# Substitutions in a minibinder against a Bacillaceae metallo-hydrolase

The target is a metallo-β-lactamase (MBL) fold metallo-hydrolase from Bacillaceae, and the sequence used may be one domain of it. Its binding site consists of strands and loops that mix hydrophobic side chains with basic ones. All structures and outcomes described here are computed predictions, and none is an experimental measurement.

Target sequence: DLTPIHTPGHSPGHVVYYHEKDRVLIGGDLFMSKKGQLKRPIAMFTANMEEAVESAGIVKELKPKVVSICHGCDVEEPHKQIDKYLAQFSLNYNIF

The starting design is a helical minibinder of 68 residues: QPLTREQYEKIIKRLEERGFPEYAEIFREAMRLAERGLPAEPLIMKDPESYPDEVWEALLEVQEELLN

Predicted complex (target, then binder):
């Protein structure tokens, strides 16, 4: 009951999985996190940062209860911070 | 995107400060390759799954400092 969603950027083939019943987004490398805040993935491990940040917009559509993050703590109700995240990181792709 | 020398040095210093000299050495060798015009990314990307959580946290910290 996991729905795969293509979220390119970190790698061209990056996919997240959404468990609709529990509203859990298995986010993989779509994000890092720190102290409950979404952070962009580490640039040196990310093939195309602009694309990765754009792919993160699926959180705005899905509004999951929680997103799990491969290298960071889970983030609850990530849609509440996604507009700030997209605005903040859409302007600064070239750092790191 | 290739890392700059300043970025490498910041990562190396942070990893040494956090007690991860073995990982700092990976980045130091990568920096030496980059300075010789050789690809550094294969060394960094060789085994990222082995990086402890604390190393990932340090990398994120450096990235955040560079954004600010």

Binder helix 4 lies against target Met32, the stretch from Lys39 to Ala43, His71 and residues near the C-terminus. Helix 3 and the following loop meet target Phe45, while the binder's N-terminal portion reaches target Met44 and Phe96. Each mutant is made from, and compared with, the baseline, meaning the best design so far.

## L60Y and L67F

Together, L60Y and L67F are predicted to be strongly deleterious. In the starting design, binder Leu60 rests against target Met32, Lys39 and Ile42, and Leu67, further along helix 4, meets target Arg40, Phe89, Asn92 and Ile95. The mutant cannot be placed reliably on the target. Aromatic rings may be too bulky for these spaces, although the pair does not show which substitution matters.

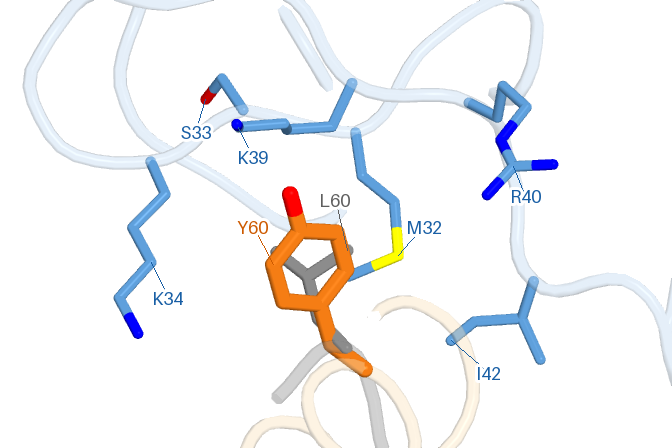
L60Y, with the old side chain gray, the new one orange, and target residues including Met32, Lys39 and Ile42 blue. Each close-up shows one of several predicted models, with close polar atoms joined by dashes; some don't hold up in repeat predictions, and the text doesn't count them.

## F27Y and L59S

The mutant carrying F27Y and L59S is expected to be a much weaker binder. Binder Phe27 in helix 2 contacts target Met44, while Leu59 in helix 4 only grazes target Ile42, Met44, Phe45 and Phe96. No dependable complex emerges for the mutant. Both substitutions put a hydroxyl into hydrophobic surroundings, and serine also removes bulk that may support the helix.

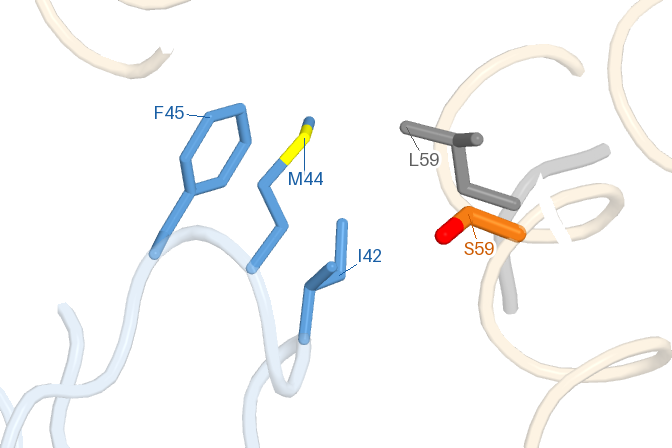
L59S beside target Ile42, Met44 and Phe45.

## L59F and Q63V

With L59F and Q63V, the modelled interaction gets much weaker. Binder Gln63 in helix 4 hydrogen-bonds to the backbone of target Pro41 and Ala43 and lies against Ile42 and Phe96. A valine side chain cannot form those bonds, and phenylalanine at binder position 59 could crowd the same target loop. Either might explain why the mutant's placement is uncertain.

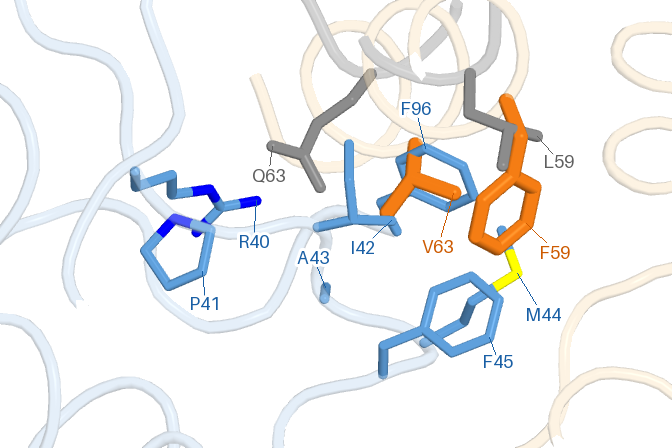
Q63V and L59F laid onto the baseline pose, near target Pro41, Ile42, Ala43 and Phe45.

## L60Y

On its own, L60Y is predicted to be highly deleterious. The binder's leucine fits among target Met32, Lys39 and Ile42, whereas the tyrosine mutant has no well-defined binding mode. This substitution is therefore enough for a large loss without L67F, plausibly because the space cannot accept a long, rigid ring.

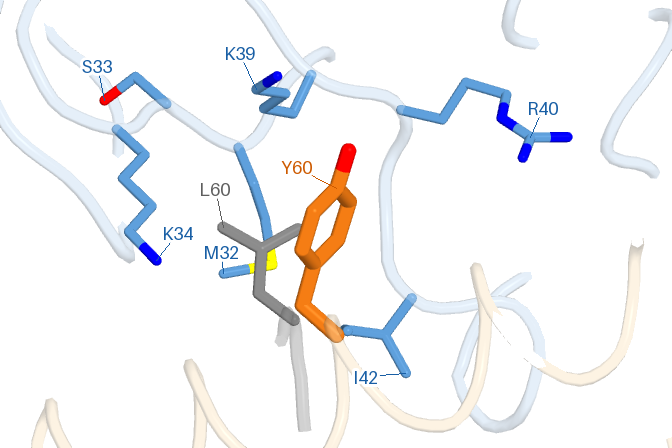
L60Y among target Met32, Lys34, Lys39 and Ile42.

## Q7Y and L60F

A far weaker binder is expected from Q7Y with L60F. Binder Gln7 in helix 1 originally touches target Phe96, and the mutant is too poorly positioned to assign new contacts. Phenylalanine at binder position 60 lacks the tyrosine hydroxyl, so the result is consistent with a problem of shape there, though Q7Y may contribute.

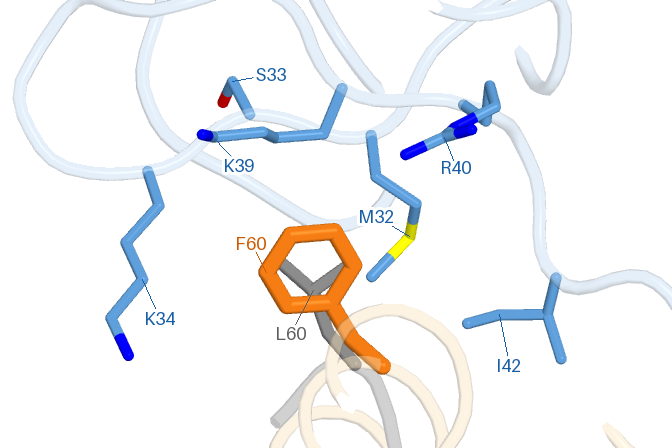
L60F with target Met32, Lys39 and Ile42 nearby.

## L3I and Q63I

The modelled interaction weakens sharply when L3I is combined with Q63I. Binder Leu3, in the N-terminal loop, contacts target Met44 and Phe96 in the baseline, but the mutant yields no trustworthy arrangement. Isoleucine at binder position 63 removes the amide that bonds to the target backbone. That is a likely cause, but it cannot be separated from the altered branching at position 3.

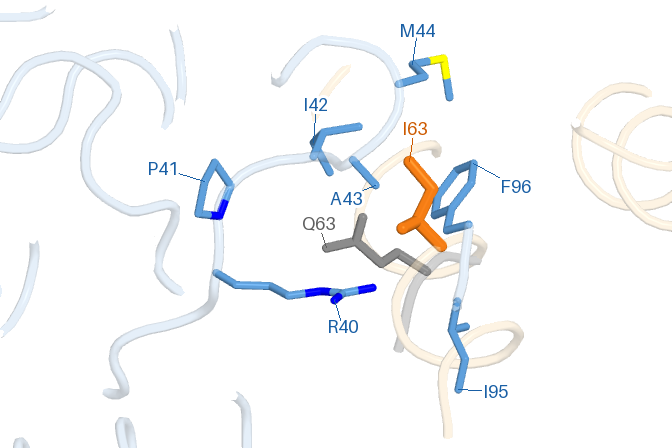
Q63I superimposed on the baseline pose, with target Pro41, Ile42, Ala43 and Phe96.

## I11P and L60I

Pairing I11P with L60I is predicted to be deleterious. Binder Ile11 lies against target Phe96 from within helix 1, where proline would remove a backbone hydrogen bond and could bend the helix. Isoleucine at binder position 60 also reshapes the surface facing target Met32 and Ile42. The mutant's contacts are unresolved, leaving both explanations open.

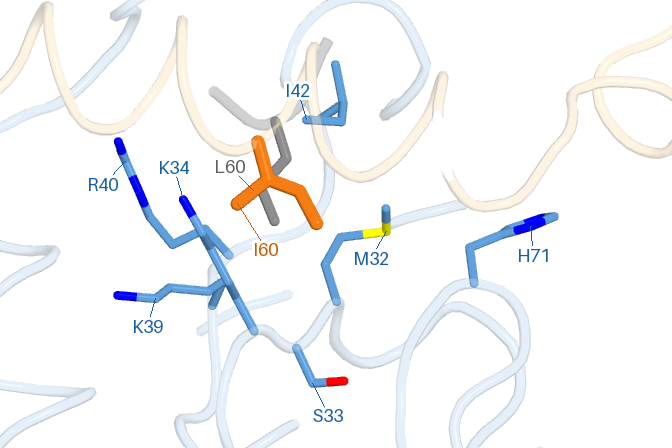
L60I near target Met32, Lys39, Ile42 and His71.

## F27Y

F27Y alone is predicted to be neutral and is not carried forward. Binder Tyr27 touches target Met44 just as phenylalanine does, although binder Leu67 loses its contact with target Ile95. Because the hydroxyl is tolerated, the earlier loss with F27Y and L59S probably arises from L59S or from the combination.

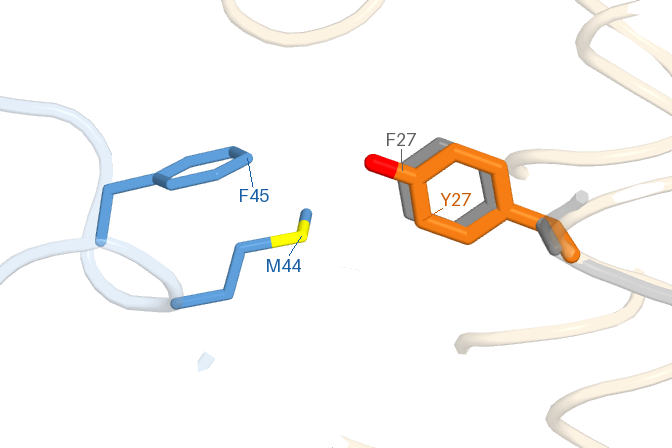
F27Y next to target Met44 and Phe45.

## L66M

The modelled interaction is essentially unchanged by L66M. Near the end of helix 4, binder Leu66 rests on target Phe96, while methionine only brushes target Ile95. The leucine contact thus appears to contribute little, and the starting design remains the baseline.

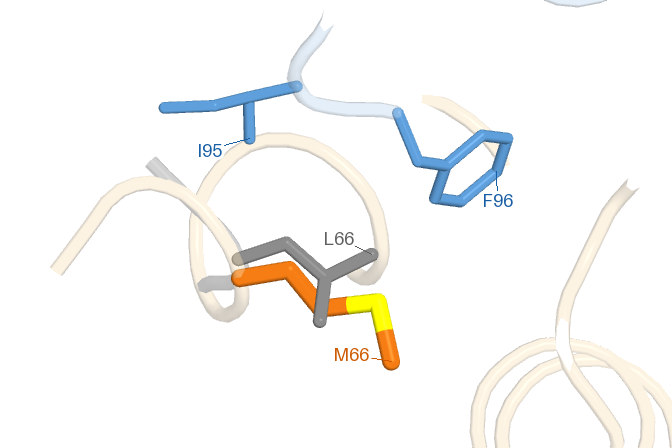
L66M beside target Ile95 and Phe96.

## M45K

M45K is predicted to be beneficial, and the mutant becomes the baseline. In helix 3, binder Lys45 keeps the contact that methionine makes with target Phe45 and adds a hydrogen bond to the backbone of target Met44. Lysine plausibly suits this position because its hydrocarbon stem can lie along the ring while its amine reaches a carbonyl. The gain comes despite a lost contact between binder Leu3 and target Phe96.

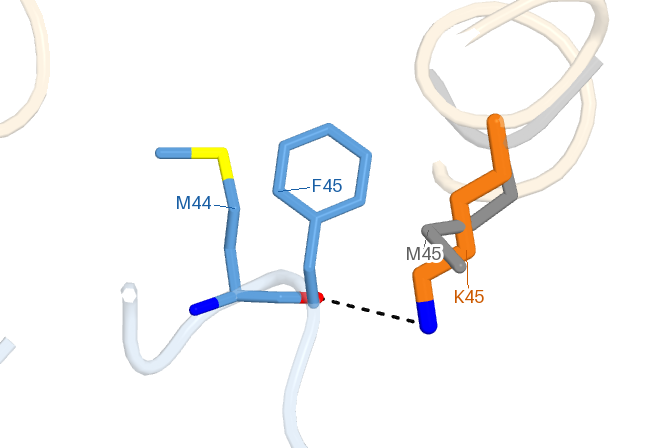
M45K with target Met44 and Phe45.

## Q63M

The Q63M mutant is expected to bind far more weakly than the new baseline. Methionine has roughly the reach of glutamine but cannot reproduce its hydrogen bonds to the backbone of target Pro41 and Ala43, and the mutant finds no convincing position on the target. This single substitution suggests that the polar amide is what matters, in agreement with the valine and isoleucine mutants.

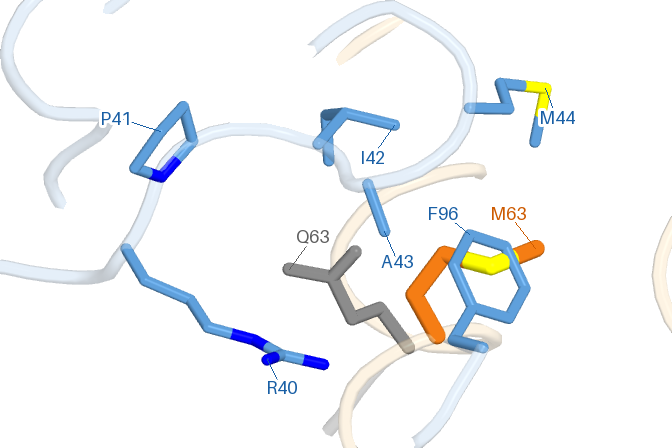
Q63M laid onto the baseline pose, beside target Pro41, Ile42, Ala43 and Phe96.

## I44V and E64S

Combining I44V and E64S makes the modelled interaction much weaker. Binder Ile44 in helix 3 contacts target Phe45, and binder Glu64 in helix 4 forms a salt bridge with target Lys39. The mutant's geometry is uncertain, but valine offers less hydrophobic surface and serine carries no charge. Either loss could be responsible.

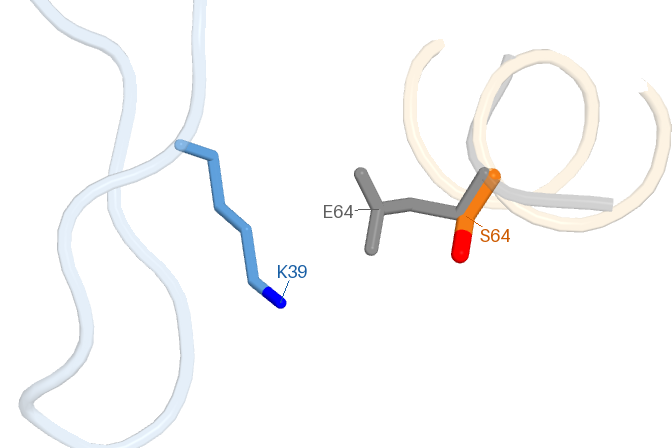
E64S superimposed on the baseline pose, opposite target Lys39.

## Q1S and Q7N

Q1S with Q7N is expected to give a stronger binder, and both substitutions join M45K in the baseline. Binder Gln1 has no persistent target contact, whereas Ser1 lightly touches target Phe96. Binder Gln7 only skims that ring in the M45K design, and the shorter Asn7 settles against it.

Elsewhere, binder Leu3 regains target Phe96, and binder Glu61 forms a salt bridge with target Lys34. Smaller side chains may let the binder's N-terminus sit more closely, but neither substitution can be credited separately.

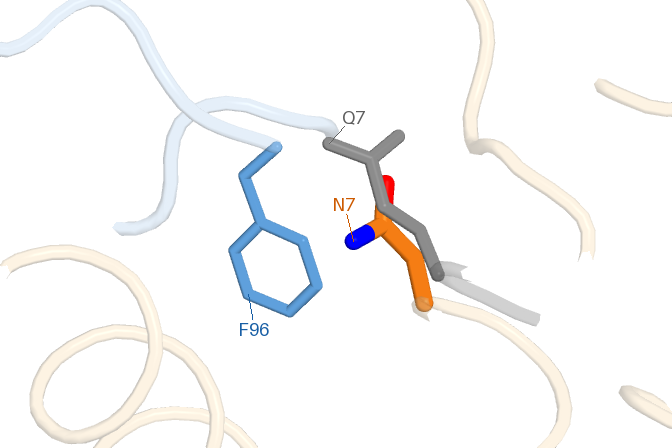
Q7N next to target Phe96.

## Q63E and L67M

Q63E and L67M together are predicted to be strongly deleterious. Binder Glu63 gains a salt bridge with target Arg40 and keeps the backbone bond to Ala43, but loses the bond to Pro41 and the contact with Ile42. Binder Met67 retains target Arg40 and Ile95 and adds Phe89, while binder Val62 loses target Phe96.

Charged glutamate cannot donate a hydrogen bond to the proline carbonyl, and the new salt bridge may not repay that loss. A contribution from L67M is not excluded.

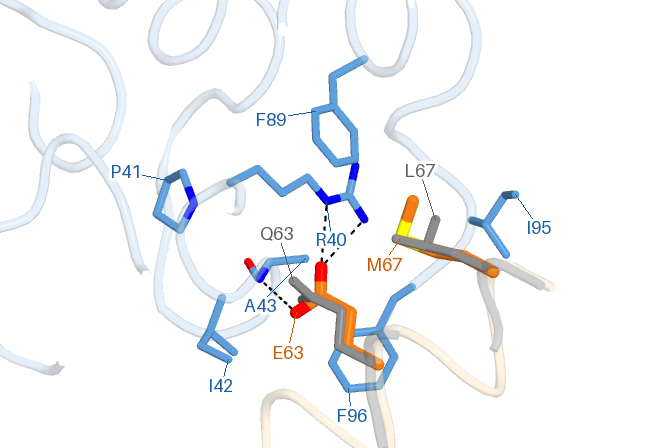
Q63E and L67M among target Arg40, Pro41, Ala43, Phe89 and Ile95.

## L3P and E41L

The modelled interaction gets stronger with L3P and E41L, and both are carried forward. Binder Pro3 keeps target Met44 but gives up Phe96. In helix 3, binder Glu41 has no stable partner on the target, whereas Leu41 lies against Met44. Binder Tyr8, Ile11 and Ile44 also come into contact with that methionine.

A fuller hydrophobic enclosure of target Met44 appears to outweigh the losses, which include the backbone bond from binder Lys45, the salt bridge from binder Glu61, and the contact of binder Val62 with target Phe96. The share due to each substitution is unknown.

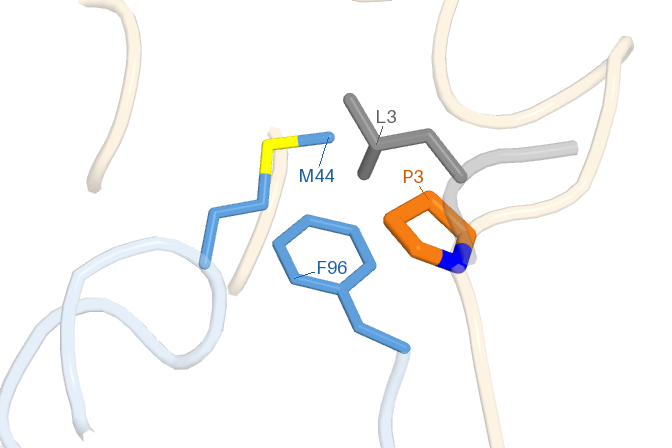
L3P near target Met44 and Phe96.

## E61P

A much weaker binder is expected from E61P. Binder Glu61 now makes only glancing contact with target Lys34, so its contacts do not explain the loss. Proline probably distorts helix 4, which holds Leu60, Gln63 and Glu64, and the mutant cannot be docked with any certainty.

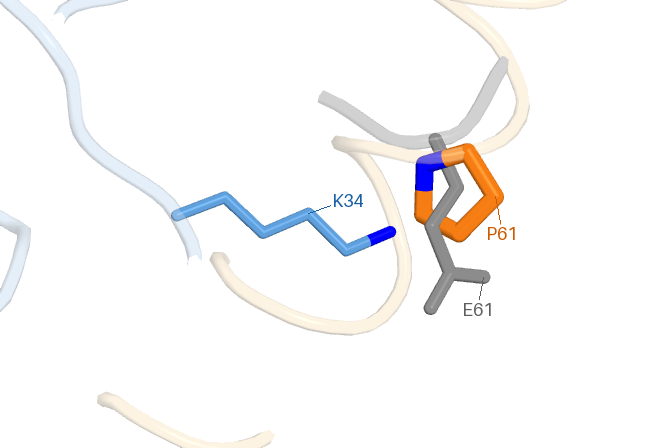
E61P laid onto the baseline pose, near target Lys34.

## D53E

D53E is predicted to be neutral, so the baseline keeps aspartate. Binder Asp53 in helix 4 makes no lasting target contact, while the longer glutamate hydrogen-bonds to target His71. However, binder Trp56 loses its own hydrogen bond to that histidine, and binder Pro48 parts from target Phe45. The gain and the losses may simply cancel.

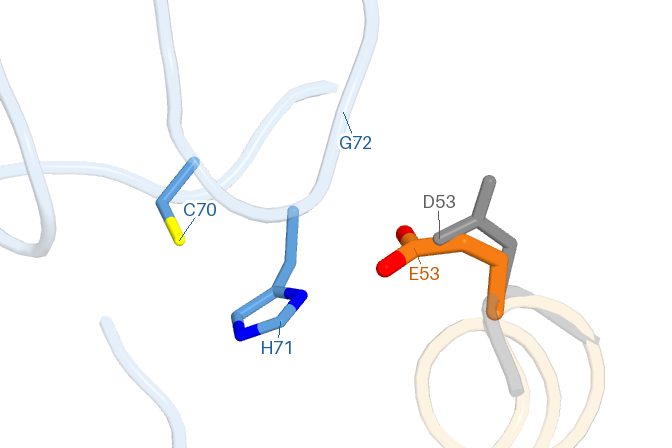
D53E beside target Cys70, His71 and Gly72.

## L60I

L60I by itself greatly weakens the modelled interaction. Binder Ile60 still meets target Met32 and Lys39 but no longer reaches Ile42. Neighbouring binder Leu59 shifts from target Phe45 to Ile42, and binder Glu61 regains its salt bridge with target Lys34 without rescuing the mutant. Since leucine and isoleucine are the same size, the position of the branch seems to govern the fit.

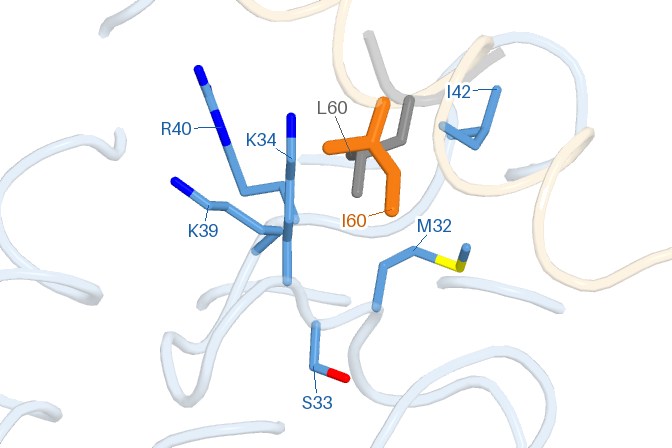
L60I among target Met32, Lys34, Lys39 and Ile42.

## L59Y and E64F

The combination of L59Y and E64F is predicted to be severely deleterious. In the baseline, binder Leu59 contacts target Phe45 and binder Glu64 pairs with target Lys39, but no reliable interface is obtained for the mutant. Tyrosine may crowd the target loop, and phenylalanine removes the charge needed for the salt bridge. Their effects cannot be separated.

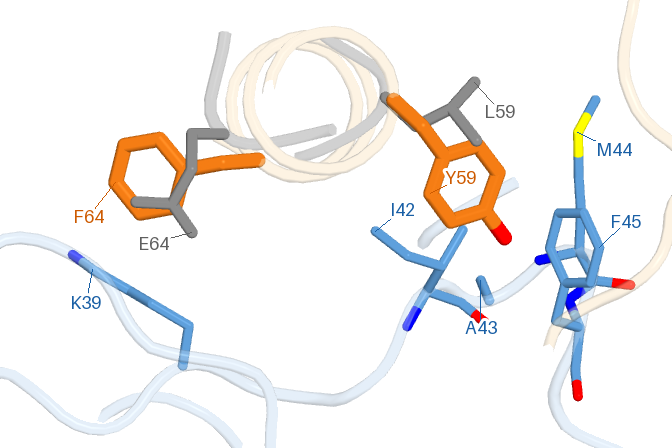
E64F and L59Y superimposed on the baseline pose, with target Lys39, Ile42, Met44 and Phe45.

## The design with Q1S, L3P, Q7N, E41L and M45K

The best design overall carries Q1S, L3P, Q7N, E41L and M45K, leaving the sequence of helix 4 unchanged. It is expected to be a much stronger binder than the starting design, and its interface is modelled with confidence.

Final sequence: SPPTRENYEKIIKRLEERGFPEYAEIFREAMRLAERGLPALPLIKKDPESYPDEVWEALLEVQEELLN

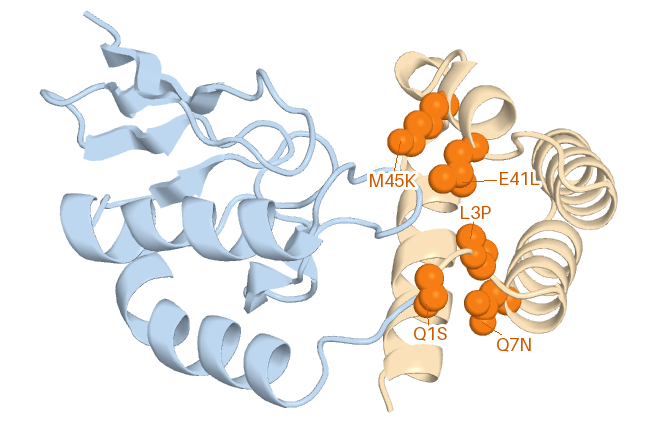
The final complex, with the target pale blue, the binder pale orange, and side chains that differ from the start as orange spheres.

## What the target wants from a binder

The predictions favor a regular helix 4 closely matched to the target stretch from Lys39 to Phe45. The clearest preferences are for binder Gln63, whose amide bonds to the backbone of target Pro41 and Ala43, and binder Leu60, whose shape suits target Met32, Lys39 and Ile42. The best design also keeps Glu64 opposite target Lys39, Leu59 against target Phe45 and Leu67 against target Arg40 and Ile95, although these positions are tested only in pairs. Binder Trp56 spans target Met32, Ile42, Phe45 and His71 but is never varied.

Predicted gains come from the N-terminal region and helix 3. The favored arrangement surrounds target Met44 with largely hydrophobic side chains at binder positions 3, 8, 11, 27, 41 and 44. It also sets binder Lys45 along target Phe45 and the compact Asn7 beside target Phe96.

The predictions disfavor aromatic or β-branched residues at binder position 60, loss of the amide at 63, and proline in the middle of helix 4. Less certainly, they argue against large size changes at 59 and removal of the charge at 64. An added salt bridge or hydrogen bond does not ensure a predicted gain when existing contacts are lost with it.